# Lab notebook: an antibody Fv against an archaeal Cas2 protein

The target is the CRISPR-associated endoribonuclease Cas2 from Candidatus Lokiarchaeota archaeon. The binder is an antibody Fv, a heavy-chain and a light-chain variable domain. Every structure and every binding outcome here is a prediction from modelled complexes, not a measurement.

Target sequence: MFIITYDISNEKRLKNIAKICESYLIRVQKSVFEGDLTKSQLHILQEKLTKTMDKEEDSIIIYFVARASFKRKKAYGKNVEDPYLII

Starting design: VH: EVQLVESGGGVVQPGRSLRLSCAASGFTSSPNHMHWVRQAPGKGLEWVAVISARGSSTYYADSVKGRFTISRDNSKSTLYLQMNNLRAEDTAVYYCARAIRIENPGVLLIYKVIAYWGQGTLVTVSS VL: QSVLTQPPSVSAAPGQKVTISCSGSSSNFRLRLISWYQQLPGTAPKLLIYDNSKRASGIPDRFSGSKSGTSATLGITGLQTGDEADYYCGTRDFSRKVWVFGGGTKLTVL

Computed backbone of the complex, before any changes:
């Protein structure tokens, strides 16, 4: 399972980054997405994000995690501060 | 050799204002995020504020929000902190700090970490 | 919200090993990238470790970092009297748009 977190300094880039992530993944927090990706989907996603971001202003981090290590809370959306239960 | 040199600290009465400056030199890379971090006497580090490399975003600690303003002038390689309505709890050594960009070319991992620190400048707020 | 908790002090003899913990109460701590800073008496902080385990330039390999679950650890082997300092963990809290430091750990070399 992949998790993406980001901090985007510009509102237009933020909307575009979020839209790109929504095409591949499910939002679990304001700036956090998760889901399964094939190798080719991951490559395409990384390429789209890199072209859209400003590397000097923005931060994007992609994690690969074991799904059994993370259990989501039932609440999703932009205002969820702690989306996962401690396991 | 990279250097960050703070100035503008001093003794002021509560309710007054100070402006801190930080001169950056010896950096050959593109601009990076810059921070103010303070340390009250005998206490730990407290993050105060950050400004992005070109100034498009700023963030503040709740303790200073609405009173402090971070800004930068990249043509002068200078960072600023405008501190208004100063209070006793603002008494601290104020450090200027500069981030480095960390990236992994095999995986999209691009973030900033505070790496370079100035010597600090003391601000004392007392009657 | 997440607070980074460190022991207030640790001590060990010269030549020994010491570890300093940094723990968070949030499940998001598992996703955090932890940095470590050394502050020698009367000096500015210095970056030791970033990305949980990577040494900054010029940092000797007797300093190490690791992270597991909700805890990160700074390890120091071959302790020297010059290692006596305050040590801080730090990270970015993306949900709150802030940077956070732990409370600091005073290392005494006896």
């Amino acid at each position: 399972m992949f998790i993406i977190t980001y901090d985007i300094s510009n509102e237009k880039r933020l909307k575009n980054i979020a839209k790109i992530c929504e095409s591949y993944l499910i939002r679990v927090q304001k700036s956090v997405f998760e889901g399964d990706l094939t190798k080719s989907q991951l490559h395409i996603l990384q390429e789209k994000l890199t072209k859209t971001m400003d590397k000097e202003e923005d931060s994007i981090i992609i994690y690969f995690v074991a799904r059994a290590s993370f259990k989501r809370k039932k609440a999703y959306g932009k205002n969820v501060e702690d989306p996962y239960l401690i396991i | 050799e990279v250097q960050l040199v703070e100035s503008g600290g001093g003794v002021v009465q509560p309710g007054r204002s100070l402006r801190l400056s930080c001169a950056a030199s010896g950096f050959t890379s593109s601009p990076n995020h810059m921070h103010w971090v303070r340390q009250a006497p005998g206490k730990g580090l407290e993050w105060v504020a950050v400004i992005s490399a070109r100034g498009s975003s700023t963030y503040y600690a709740d303790s200073v929000k609405g009173r402090f303003t971070i800004s930068r002038d990249n043509s002068k390689s200078t960072l600023y902190l405008q501190m208004n309505n100063l209070r006793a709890e603002d008494t601290a050594v104020y450090y200027c700090a500069r981030a480095i960009r960390i990236e992994n070319p095999g995986v999209l991992l691009i973030y900033k970490v505070i790496a370079y620190w100035g010597q600090g400048t003391l601000v004392t707020v007392s009657s | 919200q997440s607070v980074l908790t460190q022991p207030p002090s640790v001590s060990a003899a010269p030549g020994q090993k010491v570890t300093i913990s940094c723990s968070g109460s949030s499940s998001n701590f598992r996703l955090r990238l932890i940095s470590w800073y050394q502050q020698l008496p009367g000096t500015a902080p210095k970056l030791l470790i970033y990305d949980n385990s990577k040494r900054a330039s010029g940092i000797p390999d007797r300093f190490s970092g690791s992270k597991s679950g909700t805890s990160a650890t700074l390890g120091i082997t071959g302790l020297q009297t010059g290692d006596e300092a305050d040590y801080y963990c730090g990270t970015r809290d993306f949900s709150r748009k802030v940077w956070v430091f732990g409370g600091g750990t005073k290392l005494t070399v006896l």

Each chain is numbered sequentially from its first residue.

The site poses a mixed chemical problem. One part of the target is a charged loop, where Asp54, Glu56, Glu57 and Asp58 surround a lone Lys55. Beside it runs a greasy strand, Ile60 to Ile62, with Gln46 and Leu49 on a neighbouring helix. Asp7 adds another negative charge, and the tail around Asp82 to Ile86 lies further out. A binder has to satisfy charge and cover oil at once. In the starting model, heavy-chain CDR-H2 faces the acidic loop, CDR-H3 lies along the strand, and the light chain covers Asp7 and the tail.

## Trial 1: heavy-chain Ala53Ser, light-chain Leu31Phe

Heavy-chain Ala53 packs against target Glu56, and its backbone hydrogen-bonds to Glu57. Light-chain Leu31 packs on target Ile3, Tyr63 and Phe70, with a backbone hydrogen bond to Tyr63.

The pair is predicted to diminish binding, so the parent sequence stays as it was. Ser53 adds a side-chain hydrogen bond to the backbone of Glu56, but Phe31 no longer reaches Phe70. Elsewhere, heavy-chain Ser30 loses its hydrogen bond to Glu56. The larger ring at position 31 may fit this pocket less well than leucine.

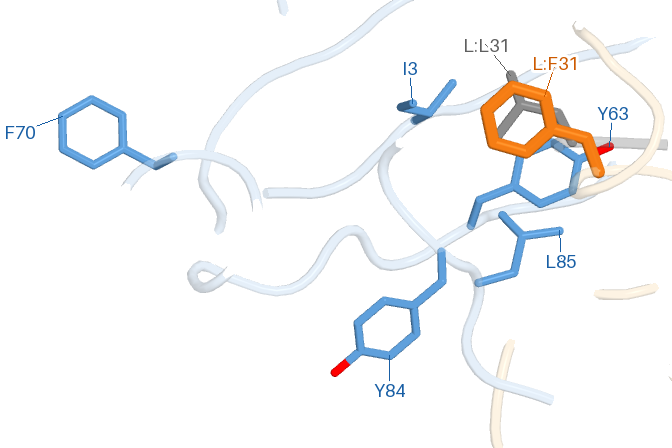
Light-chain Leu31Phe, with the old side chain in gray, the new one in orange and target residues including Ile3, Tyr63 and Phe70 in blue. Only one of the repeated predictions is pictured each time, with dashes for its possible hydrogen bonds; some don't hold up in repeat predictions, and the text doesn't count them.

## Trial 2: heavy-chain His33Arg, heavy-chain Ser56Asn

His33 packs on target Glu57, and Ser56 hydrogen-bonds to the same glutamate.

This variant scores below the parent sequence in the predictions and is set aside. Arg33 forms a salt bridge with target Asp7, while Asn56 makes only marginal contact with Ser9 and Glu57. The likely cost is at Glu57, which loses two partners while Asp7 gains one.

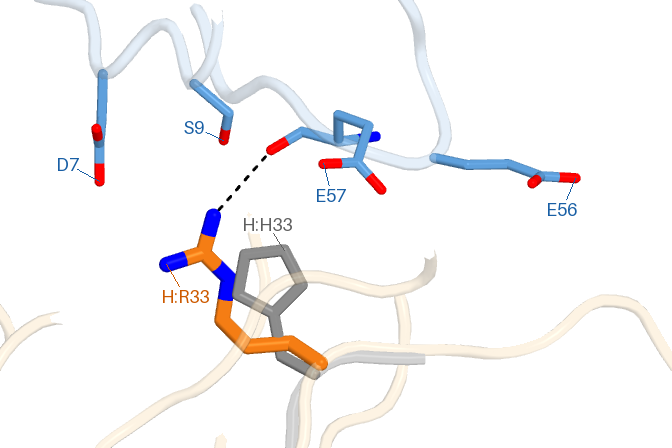
Heavy-chain His33Arg near target residues Asp7, Ser9, Glu56 and Glu57.

## Trial 3: heavy-chain Leu108Ile, heavy-chain Leu109Lys, light-chain Asn28Tyr

Leu108 packs on target Gln46, Leu49, Ile60 and Ile62 and pairs backbone to backbone with Ile62. Leu109 packs on target Ile61. Light-chain Asn28 hydrogen-bonds through its side chain to the backbone of Glu81 and packs on Pro83.

Together the three are predicted to boost binding, and all are carried forward into a new parent sequence. Ile108 keeps its predecessor's contacts and adds a backbone hydrogen bond to Gln46. Lys109 still packs on Ile61, and Tyr28 spreads over Asp82, Pro83 and Tyr84. Tyrosine's broader aromatic surface may help at position 28, though the trial cannot separate the three contributions.

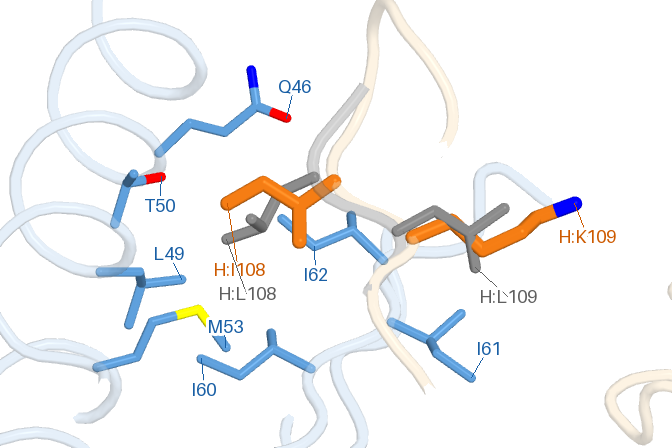
Heavy-chain Leu108Ile and Leu109Lys beside target residues including Gln46, Leu49, Ile60, Ile61 and Ile62.

## Trial 4: heavy-chain Ser56Thr, heavy-chain Lys112Tyr

Ser56 hydrogen-bonds to target Glu57. The side chain of Lys112 hydrogen-bonds to the backbones of Lys55 and Asp58.

Predicted affinity decreases sharply, and the parent sequence stands. The model does not settle on a trustworthy binding pose, so there are no new contacts to read. Exchanging lysine for an uncharged ring beside an acidic loop is a plausible cause, but Ser56Thr changed at the same time.

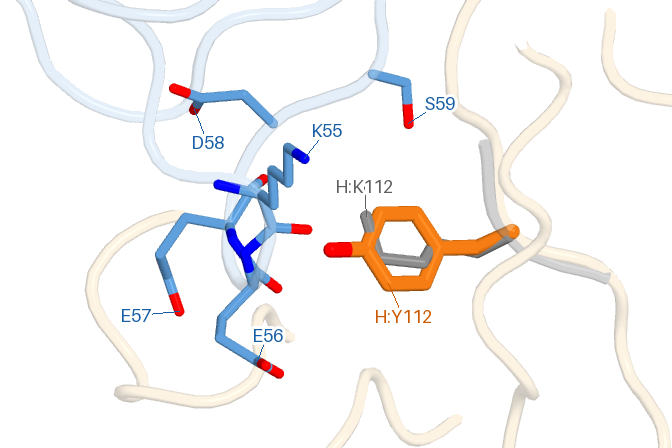
Heavy-chain Lys112Tyr laid onto the parent's pose, near target residues Lys55, Glu56, Glu57, Asp58 and Ser59.

## Trial 5: heavy-chain Lys109Leu, light-chain Ser95Tyr

Lys109 packs on target Ile61. Light-chain Ser95 sits at the margin, close to Glu81.

The modelled interaction gets much weaker, and neither substitution is kept. Leu109 now packs on Leu49 and Ile60, while Tyr95 packs on Gln29 and Glu81 and hydrogen-bonds to the backbone of Glu81. Around them, CDR-H3 loses contacts: Glu103 packing on Lys55, Val107 packing on Ile62, and the backbone hydrogen bond from Ile108 to Gln46. The new contacts may come at the expense of this loop's fit. Leucine also occupied position 109 in the starting design, beside Leu108 rather than Ile108.

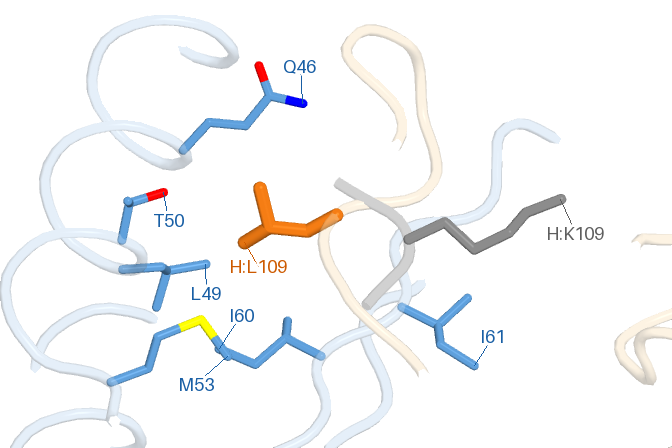
Heavy-chain Lys109Leu with target residues including Gln46, Leu49, Ile60 and Ile61.

## Trial 6: heavy-chain Pro31Ile, heavy-chain Gly106Ile, light-chain Tyr28Trp

Pro31 and Gly106 make only fringe contact, with target Glu56 and Gln46 respectively. Light-chain Tyr28 packs on Asp82, Pro83 and Tyr84.

The triple variant ranks worse in the predictions, leaving the parent sequence unchanged. Ile31 and Ile106 remain peripheral, and Trp28 holds no steady contact with the target. Light-chain Ser26 loses its hydrogen bond to Asp82, and heavy-chain Lys112 trades the backbones of Lys55 and Asp58 for that of Glu56. Tryptophan may simply be too bulky for the place tyrosine occupies.

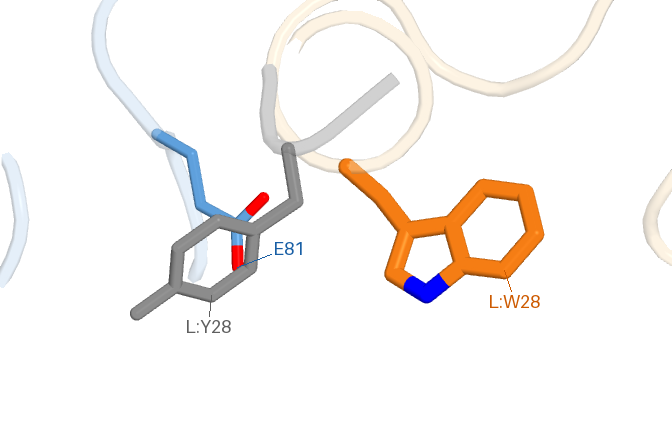
Light-chain Tyr28Trp near target residue Glu81, with the old binder laid onto the new pose.

## Trial 7: heavy-chain Ala53Leu, light-chain Arg92Ala

Ala53 packs on target Glu56 and makes a backbone hydrogen bond to Glu57. Light-chain Arg92 packs on Asp7 and forms a salt bridge with it.

The pair is predicted to diminish binding by a large margin, and the parent sequence is retained. No dependable pose emerges. A bulky, greasy leucine facing two glutamates is one possible cause, and the loss of Arg92's whole side chain is another; the trial does not separate them.

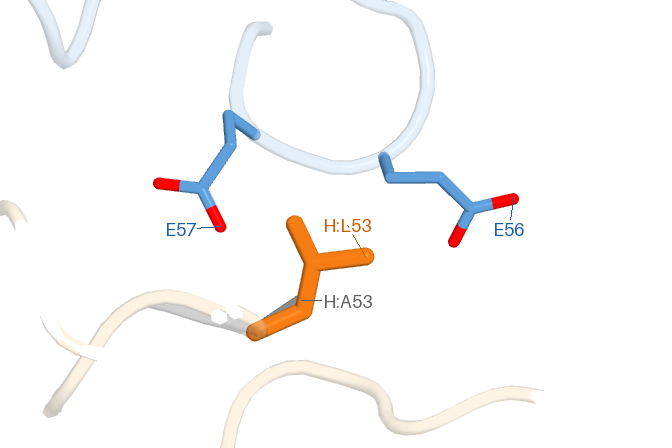
Heavy-chain Ala53Leu laid onto the parent's pose, near target residues Glu56 and Glu57.

## Trial 8: heavy-chain Gly106Ala, light-chain Leu33Ile, light-chain Phe94Tyr

Gly106 lies at the edge of target Gln46, and light-chain Leu33 lies at the edge of Ile61 and Tyr63. Light-chain Phe94 packs on Asp7, Ser59 and Ile61.

In the predictions this combination scores below the parent sequence, which carries on unaltered. Ile33 packs more firmly on Ile61, but Tyr94 keeps only Asp7 and Ile61. The light chain also loses contacts to the target's tail, among them the backbone hydrogen bond from Ser27 to Asp82. These shifts are scattered, and they do not show which substitution is responsible.

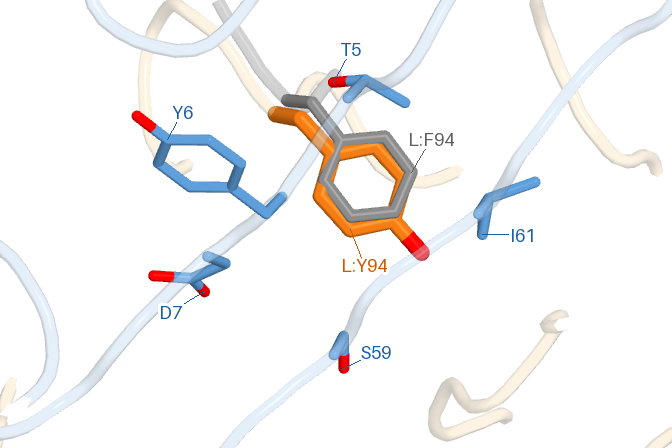
Light-chain Phe94Tyr among target residues Thr5, Tyr6, Asp7, Ser59 and Ile61.

## Trial 9: heavy-chain Ser52Gly, light-chain Arg30Tyr

Ser52 hydrogen-bonds to target Glu57. The side chain of light-chain Arg30 hydrogen-bonds to the backbones of Ser69 and Ile87 and packs on Phe70.

Predicted affinity decreases, and both substitutions are dropped. Gly52 is left with marginal contact to Glu57, and Tyr30 turns to Ile3. Heavy-chain Arg54 gains a salt bridge with Glu57, yet Ser56 loses its hydrogen bond there and Ala53 its packing on Glu56. Glycine has no side chain to offer Glu57, which probably contributes.

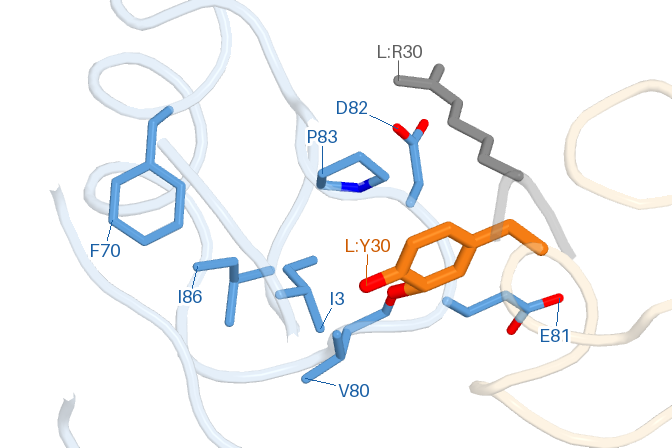
Light-chain Arg30Tyr with target residues including Ile3, Phe70, Glu81 and Pro83.

## Trial 10: heavy-chain Ser57Gln, heavy-chain Arg101Gln, light-chain Ser27Phe

Ser57 hydrogen-bonds to and packs on target Ser9, and Arg101 packs on Lys55. Light-chain Ser27 hydrogen-bonds to Asp82 and to the backbone of Tyr84, and packs on Tyr84 and Ile86.

The modelled interaction becomes far weaker, and the parent sequence remains in place. Gln57 and Gln101 hold on to Ser9 and Lys55, but Phe27 leaves its former partners and packs on Arg72. Heavy-chain Tyr59 also loses its hydrogen bond to Asp7. A phenylalanine side chain cannot replace serine's hydrogen bonds, a likely part of the loss.

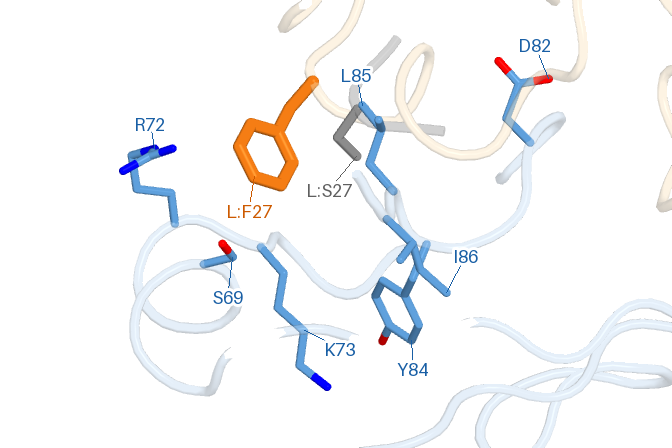
Light-chain Ser27Phe with target residues including Arg72, Asp82, Tyr84 and Ile86.

## Trial 11: heavy-chain Ile108Leu, light-chain Arg30Ala

Ile108 packs on target Gln46, Leu49, Ile60 and Ile62, with backbone hydrogen bonds to Gln46 and Ile62. Light-chain Arg30 reaches the backbones of Ser69 and Ile87 and packs on Phe70.

The pair ranks better in the predictions, and both substitutions join the parent sequence. Leu108, the starting residue restored, keeps every contact of the isoleucine. Ala30 keeps only the packing on Phe70, and light-chain Phe94 loses Ser59. The contact list, slightly shorter than before, does not explain the gain.

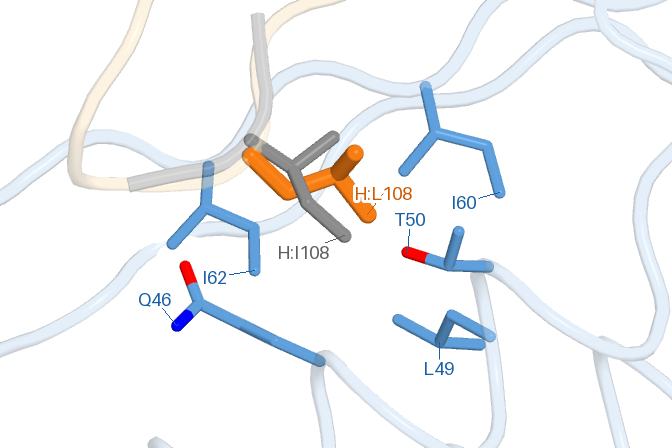
Heavy-chain Ile108Leu against target residues Gln46, Leu49, Thr50, Ile60 and Ile62.

## Trial 12: light-chain Tyr28Lys, light-chain Phe94Lys

In the new parent model, Tyr28 packs on target Gln29, Asp82 and Pro83, and Phe94 packs on Thr5.

Binding is predicted to fall steeply, so the parent sequence is kept. The model finds no reliable pose. Two aromatic surfaces disappear together, and lysine's charge apparently does not make up for them.

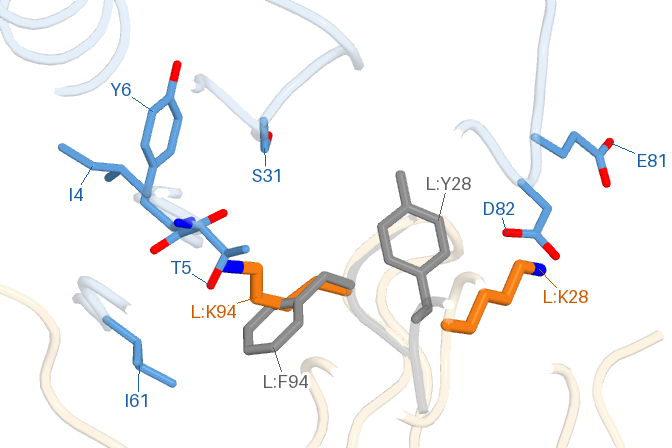
Light-chain Tyr28Lys and Phe94Lys laid onto the parent's pose, near target residues including Thr5, Tyr6, Ile61 and Asp82.

## Trial 13: heavy-chain Arg54Asn, light-chain Ser26Tyr

Arg54 forms salt bridges with target Asp54 and Glu56, packs on Glu57 and hydrogen-bonds to it through its backbone. Light-chain Ser26 sits at the fringe of Asp82.

The variant ranks far worse by prediction and goes no further. Again the pose is unresolved. Asparagine is uncharged and cannot form those salt bridges, a probable factor, although Ser26Tyr may share the blame.

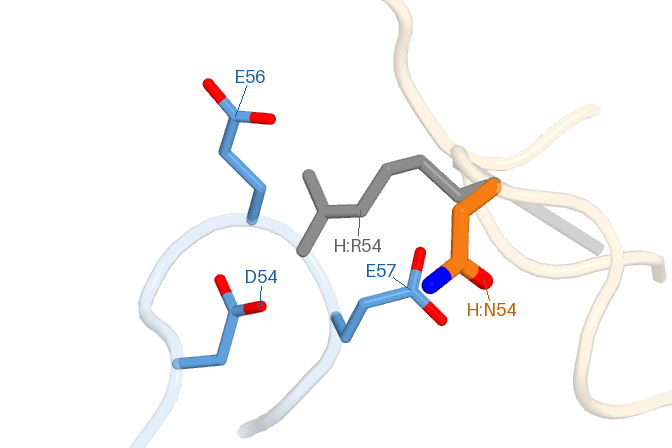
Heavy-chain Arg54Asn laid onto the parent's pose, near target residues Asp54, Glu56 and Glu57.

## Trial 14: light-chain Ser26Thr, light-chain Tyr28Phe

Ser26 is still marginal at target Asp82, and Tyr28 packs on Gln29, Asp82 and Pro83.

Predicted binding is essentially level with the parent sequence, which is left as it is. Thr26 hydrogen-bonds to and packs on Asp82, while Phe28 shifts to Tyr84. Light-chain Ser27 loses its packing on Tyr84, and Ala30 its packing on Phe70. Gains and losses may roughly cancel.

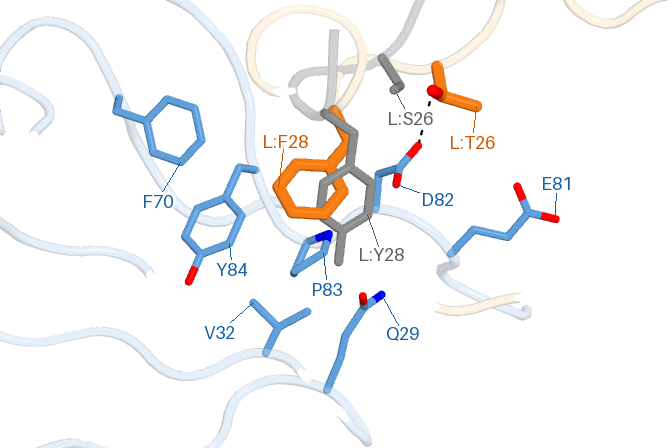
Light-chain Tyr28Phe and Ser26Thr with target residues including Gln29, Asp82, Pro83 and Tyr84.

## Trial 15: heavy-chain Arg54Val, heavy-chain Val107Tyr

Arg54 holds the same salt bridges to target Asp54 and Glu56, and Val107 packs on Ile62.

The modelled interaction gets far weaker, and the parent sequence is unchanged. No confident arrangement is found. Valine, like asparagine, brings no positive charge to the acidic loop, though Val107Tyr could also contribute.

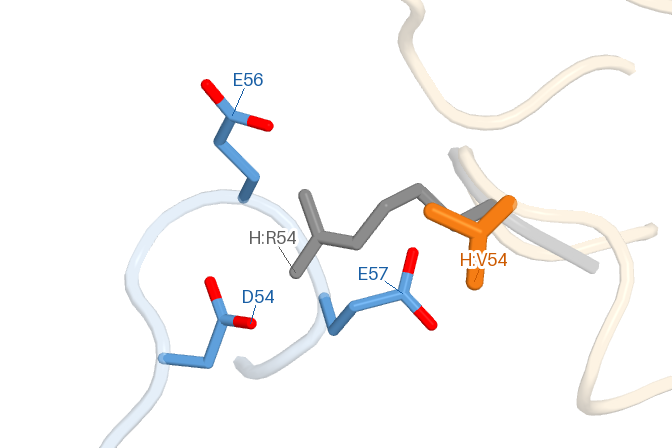
Heavy-chain Arg54Val laid onto the parent's pose, near target residues Asp54, Glu56 and Glu57.

## Trial 16: light-chain Arg32Met, light-chain Arg92Phe

Arg32 has no steady contact with the target. Arg92 packs on Asp7 and forms a salt bridge with it.

The pair scores above the parent sequence in the predictions, and both substitutions are carried forward. Met32 remains without steady contact, and Phe92 packs on Asp7. Light-chain Lys97 adds a side-chain hydrogen bond to the backbone of Tyr6, while Ser27 loses contacts to Asp82 and Tyr84. Lys97 still supplies a positive charge to Asp7, which may be why Arg92's charge can be spared.

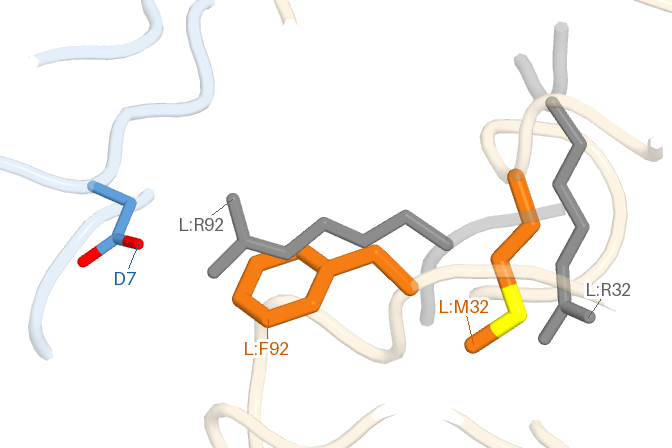
Light-chain Arg92Phe and Arg32Met with target residue Asp7.

## The final design

The variant from Trial 16 is the overall best, predicted to bind far better than the starting design. It differs from the start by heavy-chain Leu109Lys and light-chain Asn28Tyr, Arg30Ala, Arg32Met and Arg92Phe.

Final design: VH: EVQLVESGGGVVQPGRSLRLSCAASGFTSSPNHMHWVRQAPGKGLEWVAVISARGSSTYYADSVKGRFTISRDNSKSTLYLQMNNLRAEDTAVYYCARAIRIENPGVLKIYKVIAYWGQGTLVTVSS VL: QSVLTQPPSVSAAPGQKVTISCSGSSSYFALMLISWYQQLPGTAPKLLIYDNSKRASGIPDRFSGSKSGTSATLGITGLQTGDEADYYCGTFDFSRKVWVFGGGTKLTVL

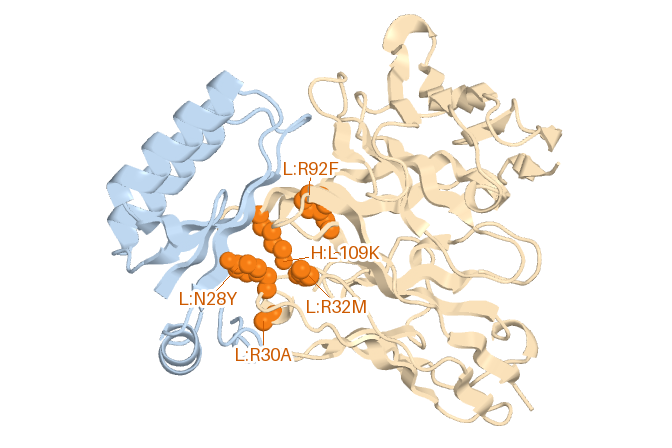
The whole final complex, with the target in pale blue, the binder in pale orange and the side chains that differ from the start as orange spheres.

## What this target wants from a binder

The predictions favor a heavy chain that answers the acidic loop with positive charge and small polar groups. Arg54 is the centerpiece: both uncharged replacements came with a collapse in predicted binding, each alongside another substitution. Lys112 likely matters for similar reasons, on the evidence of one paired trial. Ser52 and Ser56 suit Glu57, and position 53 appears to prefer a small residue. Extra charge is not enough in itself, since Arg33 gained a salt bridge in a variant that still lost ground.

Along the strand, CDR-H3 needs a greasy residue at 108. Leucine and isoleucine make nearly the same contacts there, and both appear in improved designs. Lysine at 109 is favored over leucine when isoleucine is at 108, though only in combined trials.

On the light chain, position 28 favors a mid-sized aromatic: tyrosine and phenylalanine come out about level, while tryptophan and lysine appear only in losing combinations. Leu31 and Phe94 are best left alone on present evidence. Position 30 tolerates alanine, and position 92 accepts phenylalanine while Lys97 still faces Asp7. Arg92Ala failed, but alongside Ala53Leu, so its own effect is unknown.

The things to avoid are removing positive charge from the acidic loop, placing bulk at heavy-chain position 53, and trading light-chain aromatics for lysine.